# Side-chain swaps in a minibinder for ENY2

The target is the transcription and mRNA export factor ENY2 from Rhabditida.

Target sequence: MSTSGQPVTKAALERRFIESGEGDRMKELLLQRLRETGWVEEVENMCRNVIQTKGIEQVTLEEVVAEVKGQARRAVPDEVKRELMQNIRTFLQQESGIADL

Starting binder sequence: MSEEEFETVEDFIEELADNLIDEIFDRFAEAAAKELRIAMRRIRRFLRRRRRRRRRRGGRSEEEEEEEERRAKEALLEAFLRRLREFMNRGLRR

The two are predicted to dock like this:
């Protein structure tokens, strides 16, 4: 079966996501889950390790941020990302622009 | 049914999720830079003051002075990490 006769663009969906406040709600959910999984403690340890290895008087802000940001992103649990994606999928289905599954 | 259409939708959903994650890390990076800058300024000030006093008193207590310096650096690092943890626990709110 064909979808509706009017295509829904990525830009329009992204704008709806932002303007509806759903993007902000999803950020709060993400932060809550990250706190619950111990991610905050892991990031704290990453910062400590980088700074202790380089020495606080010699390390630059750019070095700490660059090294920790990548590690912290990789440390996001797969389950948290999958939950985030499921919530986004549910929002898009409610907007009637997504094919049924 | 078009499987390519479903695959494109899933890619878009993942893109939105990754953008949210990136935005959180940008906020984290901004806060971390601010707090670390404060900590580094305090460390440099502390080290300048102690280096002047150490020169006046001579070099015989160098091992004790190095241990005090190490403890001070560690205390300031832990204070920075505590503030960063508090920021992350408040949801990266300013």
């Amino acid at each position: 079966m064909s979808t509706s006769g009017q295509p829904v663009t990525k830009a329009a969906l992204e704008r709806r996501f932002i303007e509806s406040g759903e993007g902000d709600r999803m950020k709060e959910l993400l932060l809550q889950r990250l706190r619950e999984t111990g991610w905050v403690e892991e990031v704290e340890n990453m910062c400590r390790n980088v700074i202790q290895t380089k020495g606080i008087e010699q390390v630059t802000l750019e070095e700490v941020v660059a090294e920790v940001k990548g590690q912290a992103r990789r440390a996001v649990p797969d389950e948290v990302k999958r939950e985030l994606m499921q919530n986004i999928r549910t929002f898009l289905q409610q907007e009637s622009g997504i094919a049924d599954l | 049914m078009s499987e390519e259409e479903f695959e494109t939708v899933e890619d878009f959903i993942e893109e939105l999720a990754d953008n949210l994650i990136d935005e959180i890390f940008d906020r984290f990076a901004e806060a971390a830079a601010k707090e670390l800058r404060i900590a580094m300024r305090r460390i440099r000030r502390f080290l300048r003051r102690r280096r002047r006093r150490r020169r006046r008193r001579g070099g015989r207590s160098e091992e004790e002075e190095e241990e005090e310096e190490r403890r001070a650096k560690e205390a300031l690092l832990e204070a920075f990490l505590r503030r960063l943890r508090e920021f992350m626990n408040r949801g990266l709110r300013r």

All structures here are computed, not measured, as is every judgement that a swap strengthens, weakens or preserves binding.

Variant 1. I21P, A33S and R85I are predicted to be strongly detrimental to binding relative to the reference, the best design so far and at present the starting binder. In binder helix 1, Ile21 lies against target Leu30 and Lys81; proline trades the lysine for Val76. Ser33 nearly loses the contact alanine makes with target Leu61, and in helix 2, Ile85 cannot form arginine's salt bridge to target Glu44. Proline in mid-helix breaks backbone hydrogen bonding and is a likely culprit, though it is not tested alone.

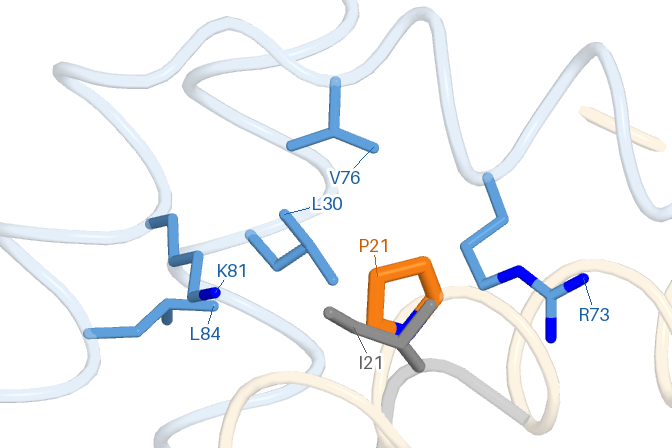
I21P near target Leu30, Arg73, Val76, Lys81 and Leu84, with the old side chain gray, the new one orange and target residues blue. Dashes in these pictures mark polar contacts in a single prediction; a bond that most other predictions lack is treated as absent in the text.

Variant 2. For F6Y, the computed call is essentially unchanged binding. Neither ring makes a lasting target contact from the binder's N-terminal loop, so the added hydroxyl appears to have no partner. The reference stands.

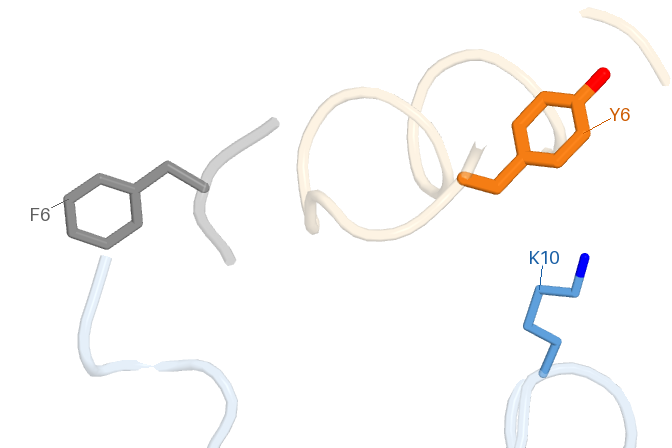
F6Y near target Lys10, with the old binder laid onto the new pose.

Variant 3. Here E14D is examined, and predicted binding is about the same. The shorter acid in binder helix 1 stops packing against target Lys81 and Met85 but keeps the salt bridge to Lys81. Charge may matter more than reach here. The swap is not kept.

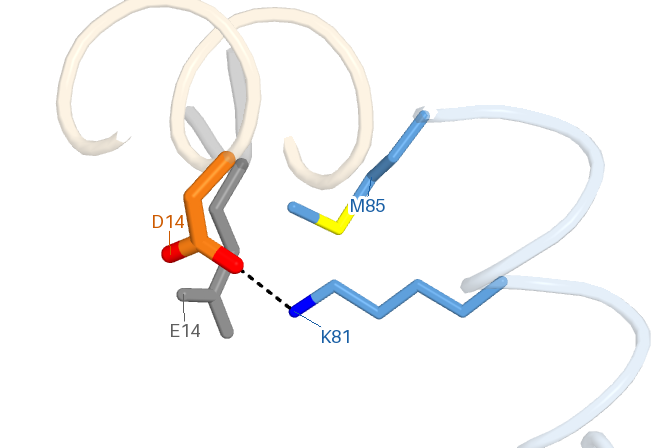
E14D with target Lys81 and Met85.

Variant 4. With A17I and R85Q, predicted binding falls below the reference. In binder helix 1, Ile17 extends alanine's contact with target Leu84 to Met85 and Ile88, but binder Glu14 and Asp18 both lose their salt bridges to target Lys81. Neutral Gln85, in helix 2, touches target Glu44 without pairing with its charge. The added hydrophobic contact seems not to repay the lost ion pairs.

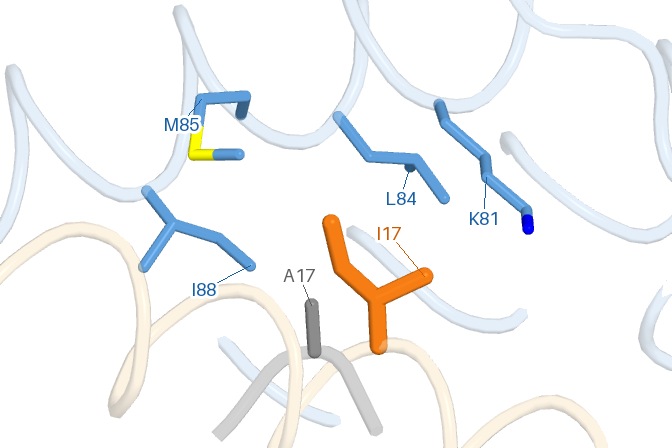
A17I with target Lys81, Leu84, Met85 and Ile88.

Variant 5. L16D, I21L and L47D, all in binder helix 1, are expected to loosen the binder's hold. Asp16 sets a charge against nonpolar target Ile88, and Asp47 brings one close to target Glu57. Leu21 keeps target Leu30 and exchanges Lys81 for Arg73 and Val76. The two awkwardly placed acids are plausible causes, although the three effects cannot be separated.

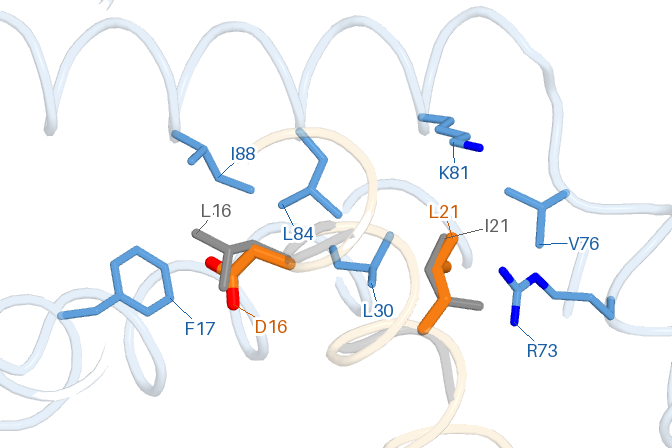
I21L and L16D with target Phe17, Leu30, Arg73, Val76, Lys81, Leu84 and Ile88.

Variant 6. L20S with L81H is likely detrimental relative to the reference. Binder Leu20, in helix 1, covers target Phe17, Gly23, Met26, Lys27 and Leu84, a patch that the small serine only grazes. In helix 2, His81 keeps leucine's contacts with target Cys47 and Arg48 but loses Glu44. Thinner nonpolar packing at either site could account for the decline.

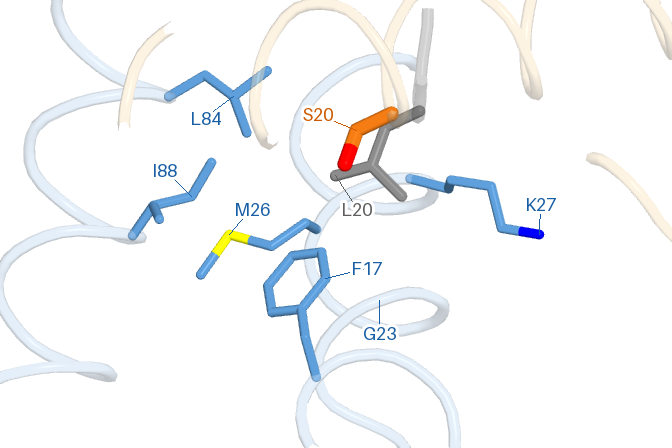
L20S with target Phe17, Gly23, Met26, Lys27, Leu84 and Ile88.

Variant 7. For F6Y with E15A, the computed call is little change. Binder Tyr6 now brushes Asp100 and Leu101 at the target's C-terminus, while position 15 in helix 1 has no steady partner as either glutamate or alanine. Both sites look peripheral in this model, and the reference stays.

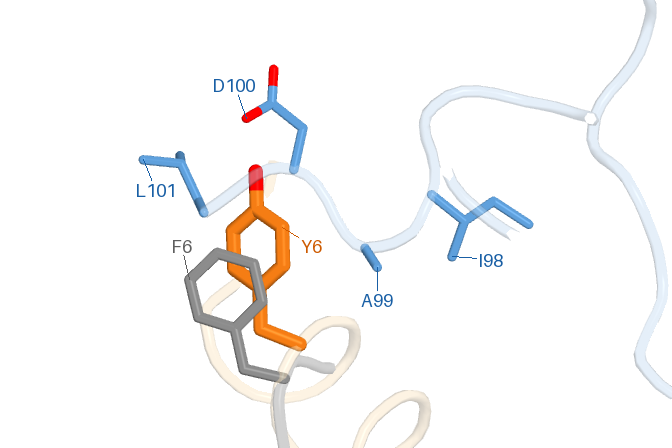
F6Y with target Ile98, Ala99, Asp100 and Leu101.

Variant 8. Here F12Q and K73H are examined, and predicted binding is diminished. Binder Phe12, in helix 1, rests on target Lys10, Leu13 and Leu92, of which glutamine retains only Leu13. In helix 2, the shorter, mostly uncharged His73 still meets target Ile56 but gives up lysine's salt bridge to Glu57. Either loss may be responsible.

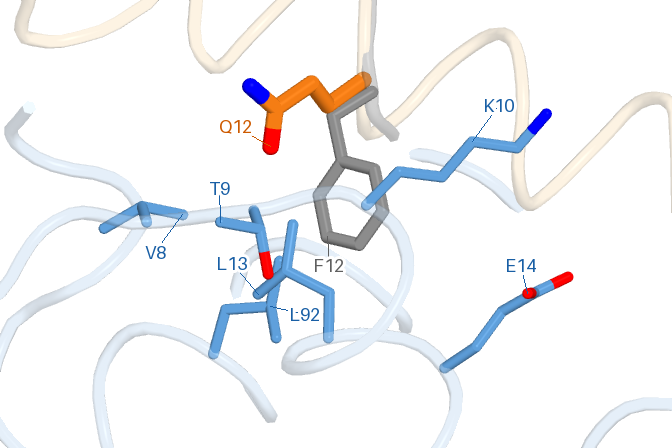
F12Q with target Val8, Thr9, Lys10, Leu13, Glu14 and Leu92.

Variant 9. With D22Y, F25L and A33L in binder helix 1, predicted binding stays level with the reference. Tyr22 replaces a salt bridge to target Arg73 with packing. Leu25 keeps phenylalanine's contacts with target Trp39, Lys69, Ala72 and Arg73, losing Val76, and Leu33 reaches target Val65 as well as Leu61. Gains and losses may cancel, and none of the swaps is kept.

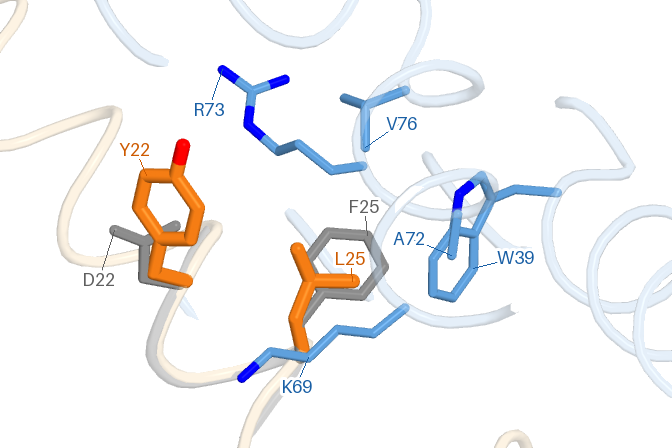
F25L and D22Y with target Trp39, Lys69, Ala72, Arg73 and Val76.

Variant 10. L16Y, L20E and D26S, again in helix 1, are expected to leave the binder's hold much as before. Glu20 loses most of leucine's packing, and Ser26 drops the salt bridge to target Lys69. Tyr16 keeps target Ile88 and trades Glu14 for Phe17, which binder Phe12 now touches too. This aromatic packing may compensate, so Leu20 does not appear indispensable. The reference stands.

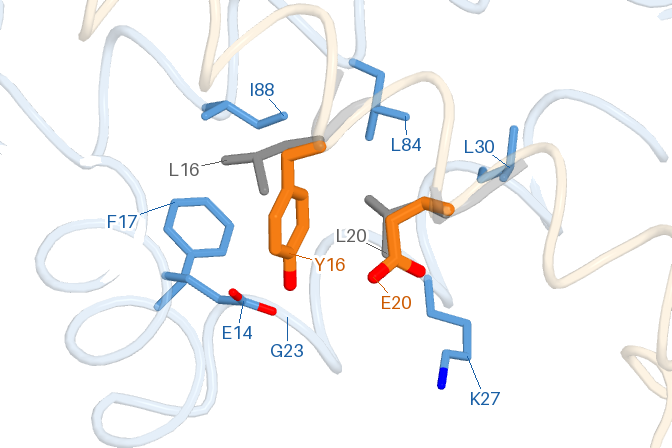
L20E and L16Y with target Glu14, Phe17, Gly23, Lys27, Leu30, Leu84 and Ile88.

Variant 11. M40F is likely neutral for binding. From binder helix 1, methionine skims target Ile56, Val59 and Leu61, whereas phenylalanine settles on Val59. A firmer contact with this target loop brings no evident gain, and the swap is dropped.

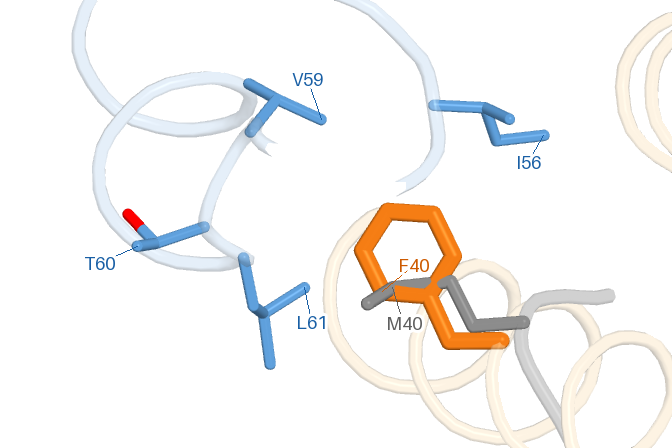
M40F with target Ile56, Val59, Thr60 and Leu61.

Variant 12. For L20Y, I21W and L77F, the computed call is weaker binding. In binder helix 1, Tyr20 adds hydrogen bonds to the target backbone at Gly23 and Lys27, and Trp21 spreads over target Leu30, Val76, Val80 and Leu84. Yet target Lys81 again loses its salt bridges to binder Glu14 and Asp18, perhaps displaced by the added bulk. In helix 2, Phe77 keeps target Ile51 but loses Gln52.

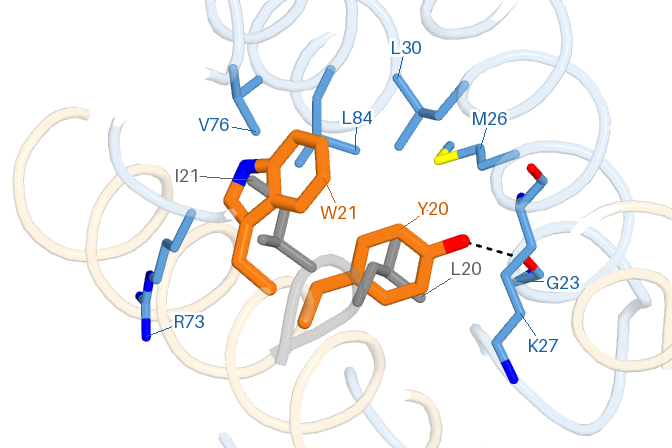
L20Y and I21W with target Gly23, Met26, Lys27, Leu30, Arg73, Val76 and Leu84.

Variant 13. Here E14L and L81E are examined, and predicted binding is reduced. Leu14, in binder helix 1, touches target Met85 but cannot pair with Lys81. In helix 2, Glu81 gains a salt bridge to target Arg48 at the cost of leucine's packing on Glu44, Cys47 and Arg48. Together with variants 3 and 6, this suggests that binder position 14 prefers an acid and position 81 a nonpolar side chain.

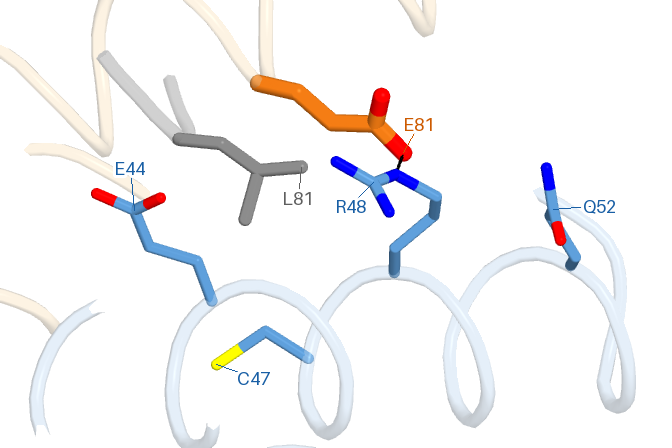
L81E with target Glu44, Cys47, Arg48 and Gln52.

Variant 14. With A32L, predicted binding rises above the reference. Binder Ala32, in helix 1, has no steady target contact, while leucine reaches target Val65 and Val68, apparently filling an unused hydrophobic space. The gain comes despite the loss of binder Ala17's contact with target Leu84 and of binder Asn89's backbone hydrogen bond to target Arg35. This variant becomes the reference.

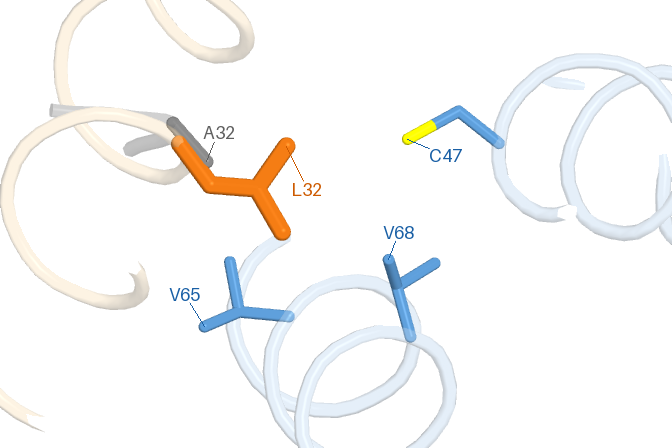
A32L with target Cys47, Val65 and Val68.

Variant 15. V9P and N89L are expected to tighten the binder's hold. In binder helix 2, Asn89 now only brushes target Arg35 and Val40; leucine packs against both, and the backbone hydrogen bond to Arg35 returns. Position 9 shifts its contact from target Ile98 to Leu101 and lies near the start of helix 1, where proline is generally easier to accommodate. Either swap may contribute, and both enter the new reference.

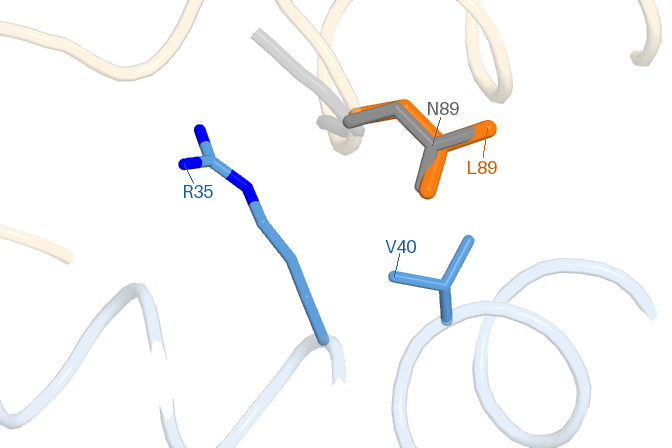
N89L with target Arg35 and Val40.

Variant 16. F25M, L92M and R94V are likely beneficial relative to the reference. Met25, in binder helix 1, retains target Trp39, Ala72 and Arg73 but releases Lys69 and Val76. In the C-terminal loop, Met92 preserves leucine's contacts with target Leu31 and Arg35. Val94 packs against target Asp24, Lys27 and Glu28, where arginine only grazes Glu28. A better-seated tail is one possible explanation, though no swap is isolated. All three are carried forward.

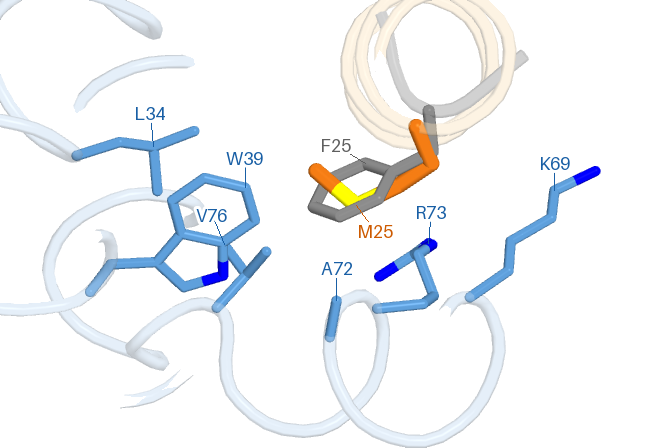
F25M with target Leu34, Trp39, Lys69, Ala72, Arg73 and Val76.

Variant 17. For M1P, F28L and I43A, the computed call is roughly unchanged binding. The binder's first residue has no steady contact in either form. In helix 1, Leu28 keeps target Val43 and trades Val68 and Ala72 for Trp39, while position 43 moves from target Ile56 to Glu57. The smaller side chains seem tolerated but are not kept.

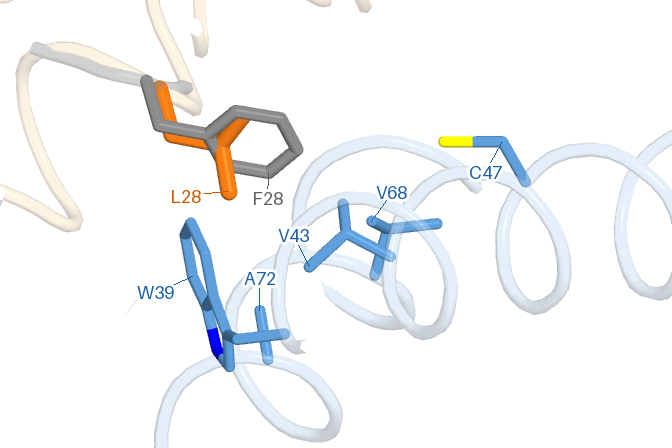
F28L with target Trp39, Val43, Cys47, Val68 and Ala72.

The best design overall is variant 16, which carries V9P, F25M, A32L, N89L, L92M and R94V. Its modelled interface is confident, and its predicted binding is far better than that of the starting binder.

Final binder sequence: MSEEEFETPEDFIEELADNLIDEIMDRFAEALAKELRIAMRRIRRFLRRRRRRRRRRGGRSEEEEEEEERRAKEALLEAFLRRLREFMLRGMRV

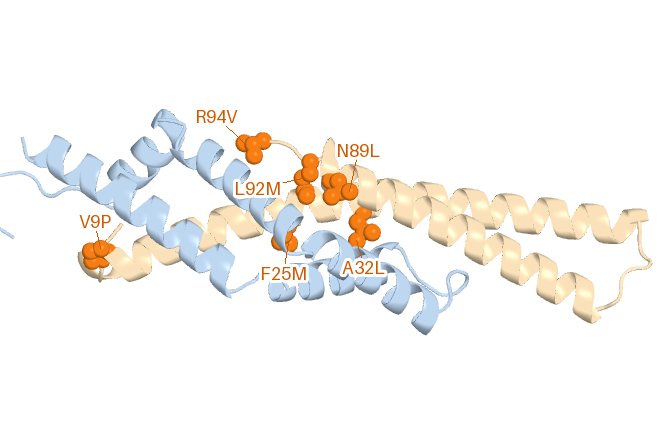
The whole final complex, with the target pale blue, the binder pale orange and side chains that differ from the start as orange spheres.

For this target, the predictions favor a long nonpolar face on binder helix 1. Phe12, Ile13, Leu16, Ile21 and Ile24 cover the target surface around Leu13, Leu30 and Ile88, and positions 25 and 28 accept aromatic or aliphatic side chains near target Trp39 and Val43. The clearest single gain is leucine at binder position 32, against target Val65 and Val68. On helix 2 and the tail, the favored design has nonpolar residues at 81, 88, 89, 92 and 94.

The predictions also favor keeping complementary charges: binder acids at 14 and 18 for target Lys81, binder Lys73 for target Glu57, and binder Arg85 for target Glu44. The changes to avoid, inferred from variants with several swaps, are proline in mid-helix, acids at binder positions 16 and 47, polar residues at 12 and 81, and extra bulk around 17, 20 and 21 that costs the salt bridges to target Lys81.